The target was a bacterial winged helix DNA-binding domain-containing protein. The site spanned a helical surface and the neighboring strands, with a short loop, and mixed charged side chains with aromatic ones.

Target sequence: MDINSIPDIFQSKLRIAIVAALITGEKTFKEVKEVTGATDGNLSIHLSKLEGAGYIEIYKDFFNNKPRTRYNLTDKGKSEFVEYVNKLDSIIKSHGFHN

Starting antibody Fv: VH: QVQLVQSGAEVKKPGSSVKVSCKASGGTLNKYFTHWVRQAPGQGLEWMGIILVDKGQAYYNQRFKGRVTITADESTSTAYMELSSLRSEDTAVYYCARELEGGDIDDVAYVWGQGTLVTVSS VL: DIVMTQTPLSLSVTPGQPASISCRSSQSLLDSFGDSLLHWYLQKPGQSPQLLIYEGSNRASGVPDRFSGSGSGTDFTLKISRVEAEDVGVYYCMQSIQSPNTFGQGTKLEIK

In silico complex, binder last:
């Protein structure tokens, strides 16, 4: 297993945290901020990078006559995150670490 | 980097209608909330309504009692505001404004068009 | 509708001196995260409005640090620590907690 095959998108702690936060379903900007602890500007930059790479998508609608914005993992984002986790697990198992 | 370019000034008679356009340049209105705000001469700002351009869904300030219709053309990334049954008090500069991409300012008007003067005179 | 009341409506300031503008809402502007959905705009002469402060105290990108916002719930203040000639214009507060969004009456800032 080649560690250098891990996508660049997962080299950021914040981008990993965002993807992990969205595993359980779509969230608003403030919900993602609350879970990740990020600042507004830093969160915005990394959400933009994730959207540009096709890992997340943005849903907008009206709820109770108010605008609402939610972020959600794409099928690509979910599957590539699972693949990333599987690569790490494979490294652990090939070196005899197991719990 | 996105700019909102509005249609030119108009002079209208009472009882007629006006339709103002707002087109994104260097970006898009699709996927974003776009607001319409007006300002009568020497007066403050008044929120008229909001549209989600790619869905064509709009909501209005009830003050206008159904005289306002906000629409969009997704294929041209253009929003429209039509105000009917015009009165002299509708003389104002009409602005469109889009929210910031990226989400750090939640659905608030951020990028403003240059404004369109509509003059209603007999 | 939520009524937004600004004071003063007009302000004349010597360059380099501080300025302070108050905004009061008829209802709480707090959301479920404890953020106040109160925003400040500047409209310079002959220009479209520009966002200065969002959610009570956060400066928008490119806004000088001499601008600050404070307050919560119903009472808010915009301060300019040292007024410059480019700060001339009309300042508006605006709430986004409830539809329709509503603006204050505006505060005209002039240089003496």
């Amino acid at each position: 297993m080649d560690i250098n095959s891990i996508p660049d998108i997962f080299q950021s702690k914040l981008r990993i945290a965002i993807v992990a936060a969205l595993i359980t379903g779509e969230k608003t900007f403030k919900e993602v901020k609350e879970v990740t602890g990020a600042t507004d500007g830093n969160l915005s930059i990394h959400l933009s990078k994730l959207e540009g790479a096709g890992y997340i998508e943005i849903y907008k609608d009206f709820f109770n006559n108010k605008p609402r914005t939610r972020y959600n993992l794409t099928d690509k984002g979910k599957s590539e995150f699972v693949e990333y986790v599987n690569k790490l697990d494979s490294i652990i198992k090939s070196h005899g670490f197991h719990n | 980097q996105v700019q909102l370019v509005q249609s030119g000034a108009e002079v209208k008679k009472p009882g007629s209608s006006v339709k103002v356009s707002c087109k994104a340049s260097g970006g898009t209105l699709n996927k974003y909330f776009t607001h319409w705000v007006r300002q009568a001469p020497g007066q403050g700002l008044e929120w008229m309504g909001i549209i989600l351009v790619d869905k064509g869904q709009a909501y209005y300030n009830q003050r206008f009692k159904g005289r306002v219709t906000i629409t969009a053309d997704e294929s041209t990334s253009t929003a429209y505001m039509e105000l009917s049954s015009l009165r002299s008090e509708d003389t104002a500069v009409y602005y469109c404004a889009r929210e910031l991409e990226g989400g750090d300012i939640d659905d608030v008007a951020y990028v403003w068009g240059q404004g369109t003067l509509v003059t209603v005179s007999s | 509708d939520i009524v937004m009341t600004q004071t003063p409506l007009s302000l004349s300031v010597t360059p380099g001196q501080p300025a302070s503008i108050s905004c009061r809402s008829s209802q709480s502007l707090l959301d479920s995260f404890g953020d106040s959905l109160l925003h400040w705009y500047l409209q310079k002469p002959g220009q479209s409005p520009q966002l200065l402060i969002y959610e009570g105290s956060n400066r928008a990108s490119g806004v000088p640090d001499r601008f600050s916002g404070s307050g919560s719930g119903t009472d808010f203040t915009l301060k300019i620590s040292r007024v410059e000639a480019e700060d001339v214009g009309v300042y508006y507060c605006m709430q986004s907690i409830q539809s329709p969004n509503t603006f204050g009456q505006g505060t005209k800032l002039e240089i003496k």

Structures and outcomes alike were computed, not measured, so every verdict on binding is a prediction from a modeled interface. Binder residues are marked HC (heavy chain) or LC (light chain), and unmarked residues are the target's. Numbering is sequential along each chain.

In the starting design, our initial baseline, HC F33 and CDR-H2 covered the strands around F62 and P67. HC E99 formed a salt bridge with K60, while LC D31, LC D35 and LC E55 converged on K30.

Step 1, HC K31->Y with HC K55->W, underperformed in silico and was dropped. HC K55 had hydrogen-bonded to the K60 backbone, whereas the tryptophan leaned on D61. HC position 31 stayed marginal. The lost bond or the added bulk could have been responsible.

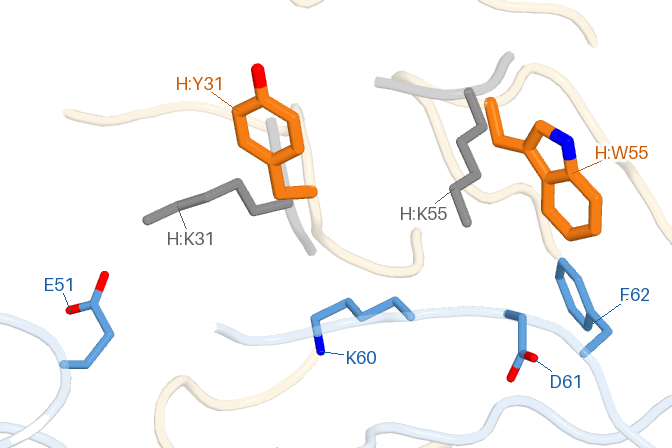
HC K55->W and HC K31->Y near E51, K60, D61 and F62, with old side chains gray, new ones orange and target residues blue. The close-ups each come from a single predicted structure, whose polar contacts are dashed; the text goes by what most predictions agree on, which may be fewer bonds.

Step 2 combined HC D107->G and HC A109->L, and computed binding held level, so the baseline stayed. The glycine gave up most contact with P67, and HC position 109 remained off the target. HC E99 and HC D106 moved against P67, perhaps offsetting the loss of the K60 salt bridge and a hydrogen bond to S44.

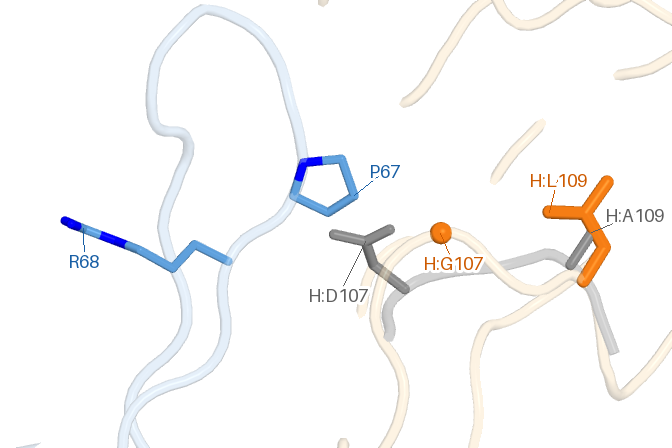
HC D107->G and HC A109->L, with P67 and R68.

In step 3, HC F33->Y and HC E99->G made no appreciable difference in silico and were not kept. The tyrosine added hydrogen bonds to the D61 and R68 backbones. The glycine lost the salt bridge to K60, but HC D106 took it over, suggesting that another acid could cover that lysine.

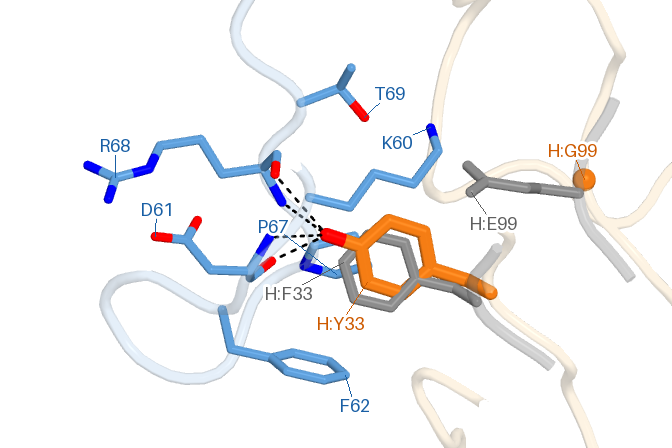
HC F33->Y and HC E99->G among K60, D61, F62, P67 and R68.

With LC F33->D and LC Y54->N in step 4, computed binding went down, and both were discarded. The phenylalanine had lain across K30, E31 and E34, but the aspartate reached only K30, and its charge probably suited the two glutamates poorly. Hydrogen bonds from LC Y54 to D40 and HC G102 to S44 also disappeared.

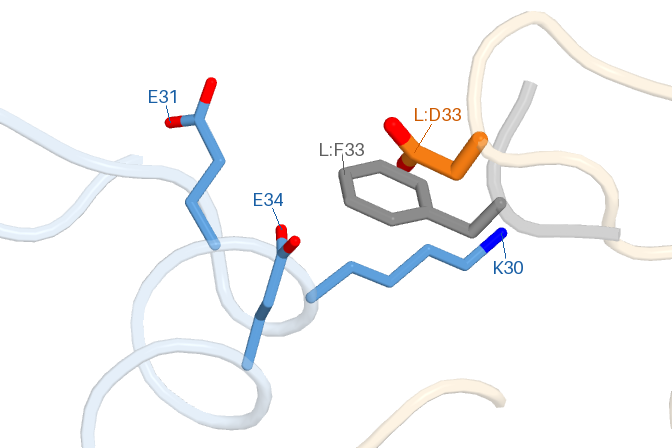
LC F33->D beside K30, E31 and E34.

Step 5, HC Q57->S plus HC G102->K, matched the baseline in silico without replacing it. Serine still met F62. The lysine only brushed F29, S44 and Y71, and the glycine's backbone hydrogen bond to S44 was lost, while LC S96 gained one to K66.

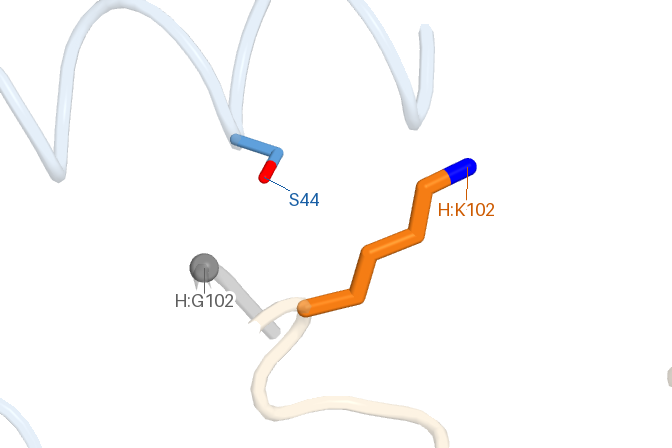
HC G102->K next to S44.

Step 6, HC D104->G with HC D106->E, outperformed the baseline in silico and took its place. HC D106 had made no lasting contact, but glutamate, one methylene longer, lay along P67 and R68 and hydrogen-bonded to the T69 backbone. HC D104 had sat against F29 and D40, so removing it may have eased repulsion between acids. Either change could have supplied the gain.

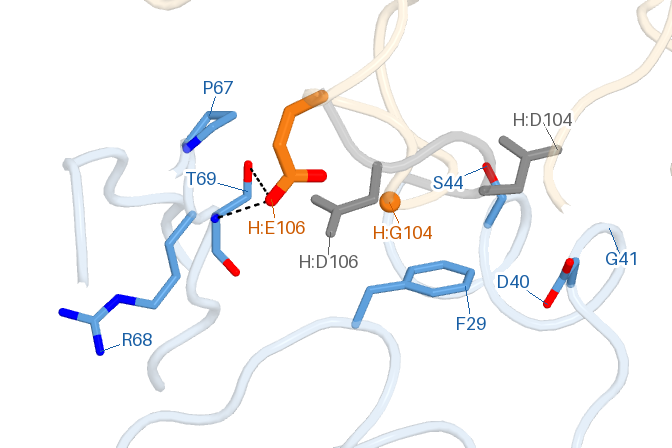
HC D106->E and HC D104->G, with F29, D40, P67, R68 and T69.

Step 7 tried HC K31->R and HC Q57->T, which left computed binding where it was and were set aside. Where the lysine had grazed K60, arginine formed a salt bridge with E51, and threonine preserved the F62 contact. Exposed ion pairs often barely repay the cost of shedding water, which may have applied here.

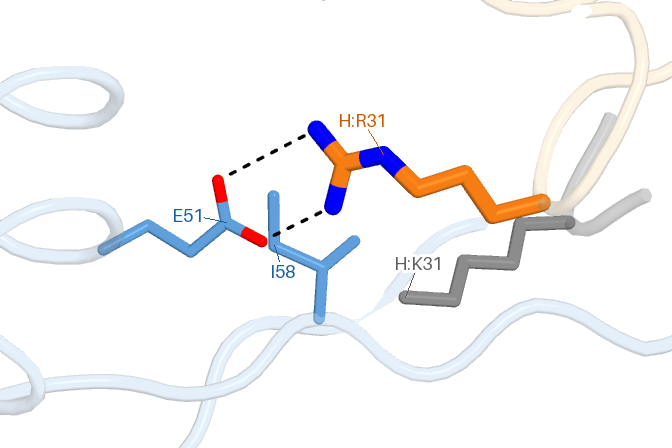
HC K31->R near E51 and I58.

HC L52->V and HC Q57->S, in step 8, were neutral in silico and not adopted. The smaller side chains still reached K60 and F62, respectively, so the extra length seemed dispensable.

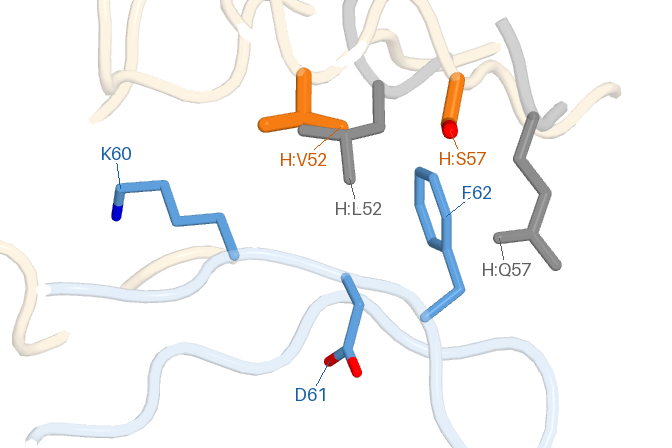
HC L52->V and HC Q57->S alongside K60, D61 and F62.

Step 9 paired HC Q57->S with HC G102->Y; predicted binding was similar, and the baseline stood. Serine again met F62. The glycine had only skimmed S44 in this baseline, whereas tyrosine contacted S44, L47, S48 and I58 and hydrogen-bonded to E51. However, HC E101 came close to E51, and that repulsion may have canceled any benefit.

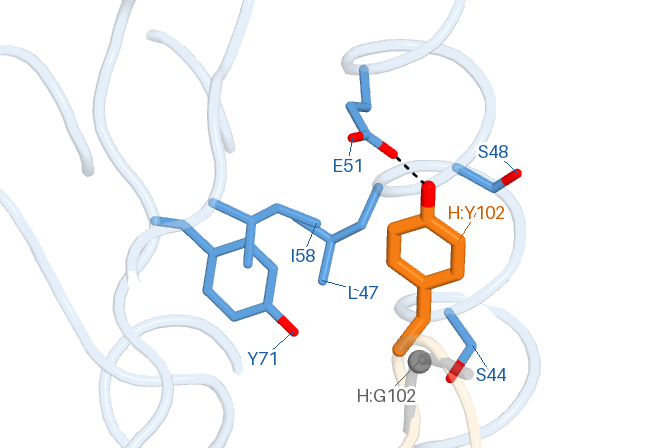
HC G102->Y with S44, L47, S48, E51, I58 and Y71.

In step 10, HC K55->D and LC I97->L did not shift computed binding and were left behind. Leucine, like isoleucine, only grazed K66. The aspartate gave up the hydrogen bond to the K60 backbone, which made losing that bond alone a poor explanation for step 1.

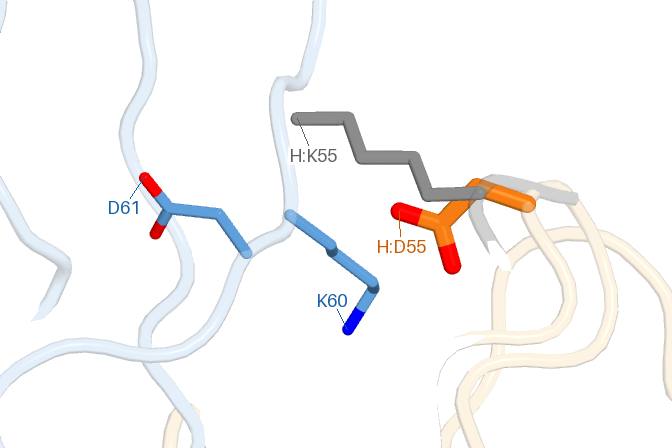
HC K55->D near K60 and D61.

Step 11, HC F33->W and HC E106->H, performed on a par with the baseline in silico and was not retained. Tryptophan kept the phenylalanine's partners except R68. Histidine left P67, R68 and T69 to rest on F29 and hydrogen-bond to Y71. CDR-H2 lost some contact with F62 while LC S99 gained hydrogen bonds to N65, apparently an even trade.

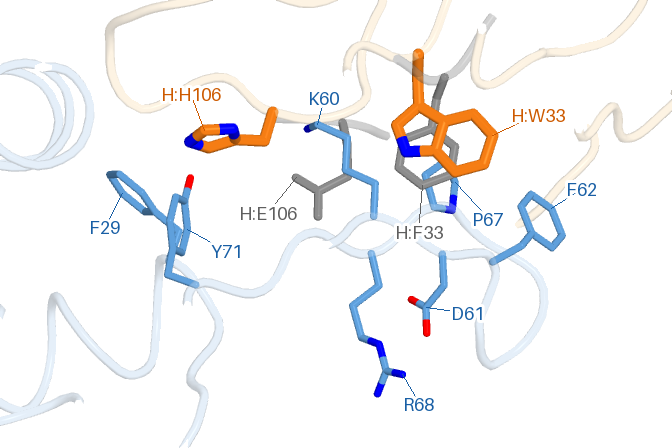
HC F33->W and HC E106->H, with F29, K60, F62, P67, R68 and Y71.

Step 12 introduced LC F33->V and LC Y54->F, giving what was expected to be a weaker binder, so neither stayed. Valine fell short of K30, E31 and E34, whereas LC F54 rested on D40, which the tyrosine had only brushed in this baseline. As in step 4, losing the LC F33 ring was the likelier cause, though LC Y54 changed both times.

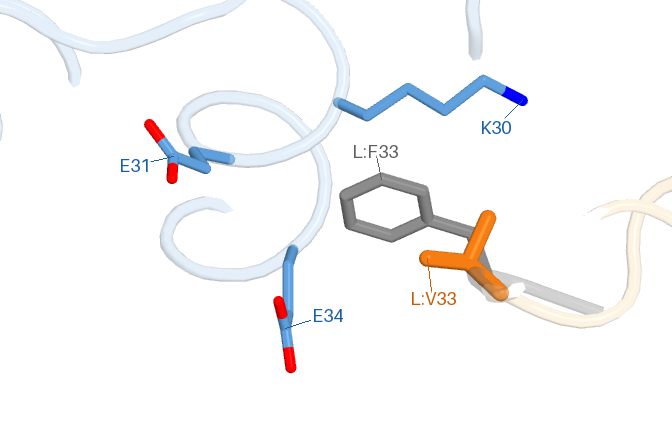
LC F33->V opposite K30, E31 and E34.

After HC I50->L and LC S99->H in step 13, computed binding fell, and the baseline was kept. Leucine retained F62 and P67. Histidine, replacing a serine that scarcely reached N65, hydrogen-bonded to that residue's backbone and met K66 and P67. HC F33 lost contact with D61, but the contacts did not clearly explain the decline.

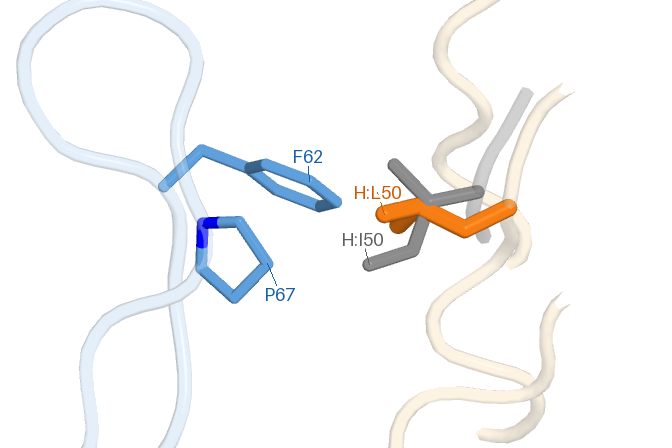
HC I50->L beside F62 and P67.

Step 14 made HC K31->G and HC G103->Y; computed binding went up, and both joined the baseline. HC G103 had hardly reached F29 and S44, whereas tyrosine lay over D40, G41 and S44, where the lack of a side chain on G41 plausibly left room for a ring. HC G31 turned a glancing contact with K60 into a backbone hydrogen bond, so it may have contributed too.

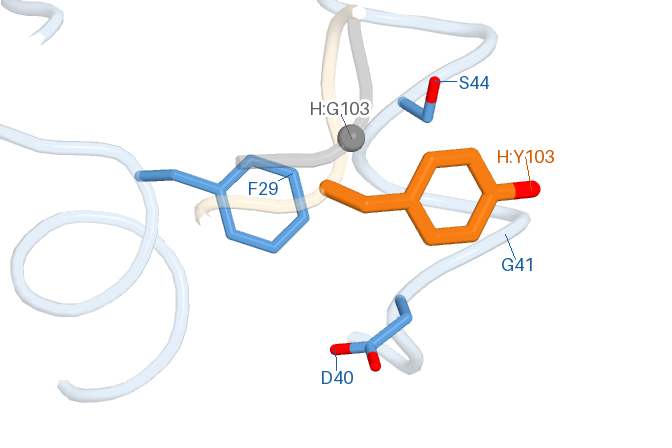
HC G103->Y with F29, D40, G41 and S44.

Step 15, HC E99->G with HC Y103->G, underperformed by a wide margin in silico and was rejected. The K60 salt bridge vanished, and the ring's contacts gave way to a backbone hydrogen bond to S44. HC E106 also let go of P67, R68 and T69. Unlike in step 3, no other acid took over K60, so several losses probably compounded.

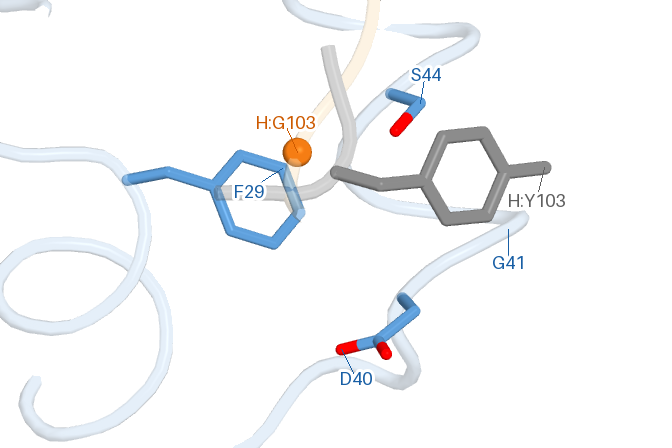
HC Y103->G with F29, D40, G41 and S44.

In step 16, HC D54->S and HC Q57->S left computed binding essentially unchanged and were not taken up. HC position 54 stayed clear of the target, and HC S57 maintained the contact with F62.

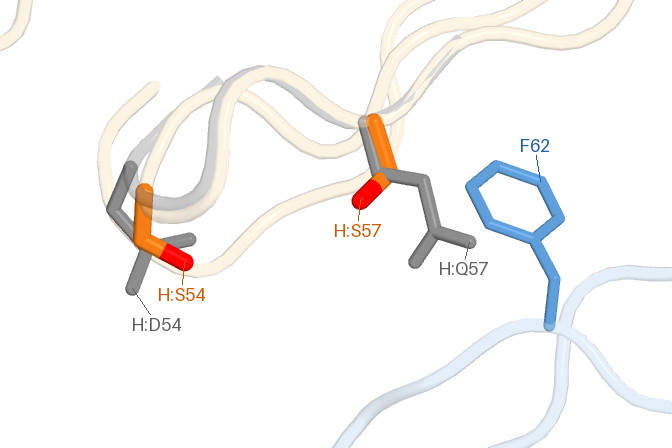
HC D54->S and HC Q57->S, shown with F62.

The best design was the step 14 baseline, carrying HC K31->G, HC G103->Y, HC D104->G and HC D106->E. It was expected to be a far stronger binder than the start, with moderate confidence in its modeled interface.

Final sequence: VH: QVQLVQSGAEVKKPGSSVKVSCKASGGTLNGYFTHWVRQAPGQGLEWMGIILVDKGQAYYNQRFKGRVTITADESTSTAYMELSSLRSEDTAVYYCARELEGYGIEDVAYVWGQGTLVTVSS VL: DIVMTQTPLSLSVTPGQPASISCRSSQSLLDSFGDSLLHWYLQKPGQSPQLLIYEGSNRASGVPDRFSGSGSGTDFTLKISRVEAEDVGVYYCMQSIQSPNTFGQGTKLEIK

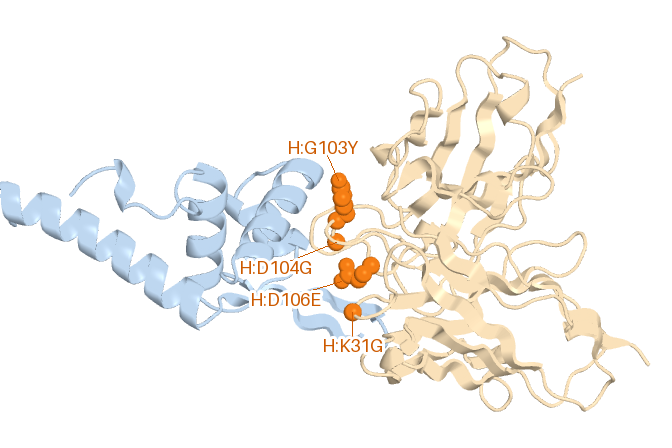
The whole final complex, with the target pale blue, the binder pale orange and side chains that differ from the start as orange spheres.

On the helical side of this target, the predictions favored aromatic rings at HC 103, over D40, G41 and S44, and at LC 33, across K30, E31 and E34. On the strands, they favored glutamate at HC 106 reaching P67 through T69, although histidine was tolerated alongside HC W33, and an acid facing K60. Glycines at HC 31 and HC 104 accompanied the gains, but paired changes left individual credit uncertain. An aromatic at HC 33 and the LC acids around K30 were present throughout, so their necessity went untested.

HC 57 accepted smaller polar residues, and larger side chains at HC 102 brought no evident gain. The predictions argued against replacing LC F33 and LC Y54 together, placing bulky aromatics at both HC 31 and HC 55, combining HC L50 with LC H99, and above all stripping the side chains from both HC E99 and HC Y103.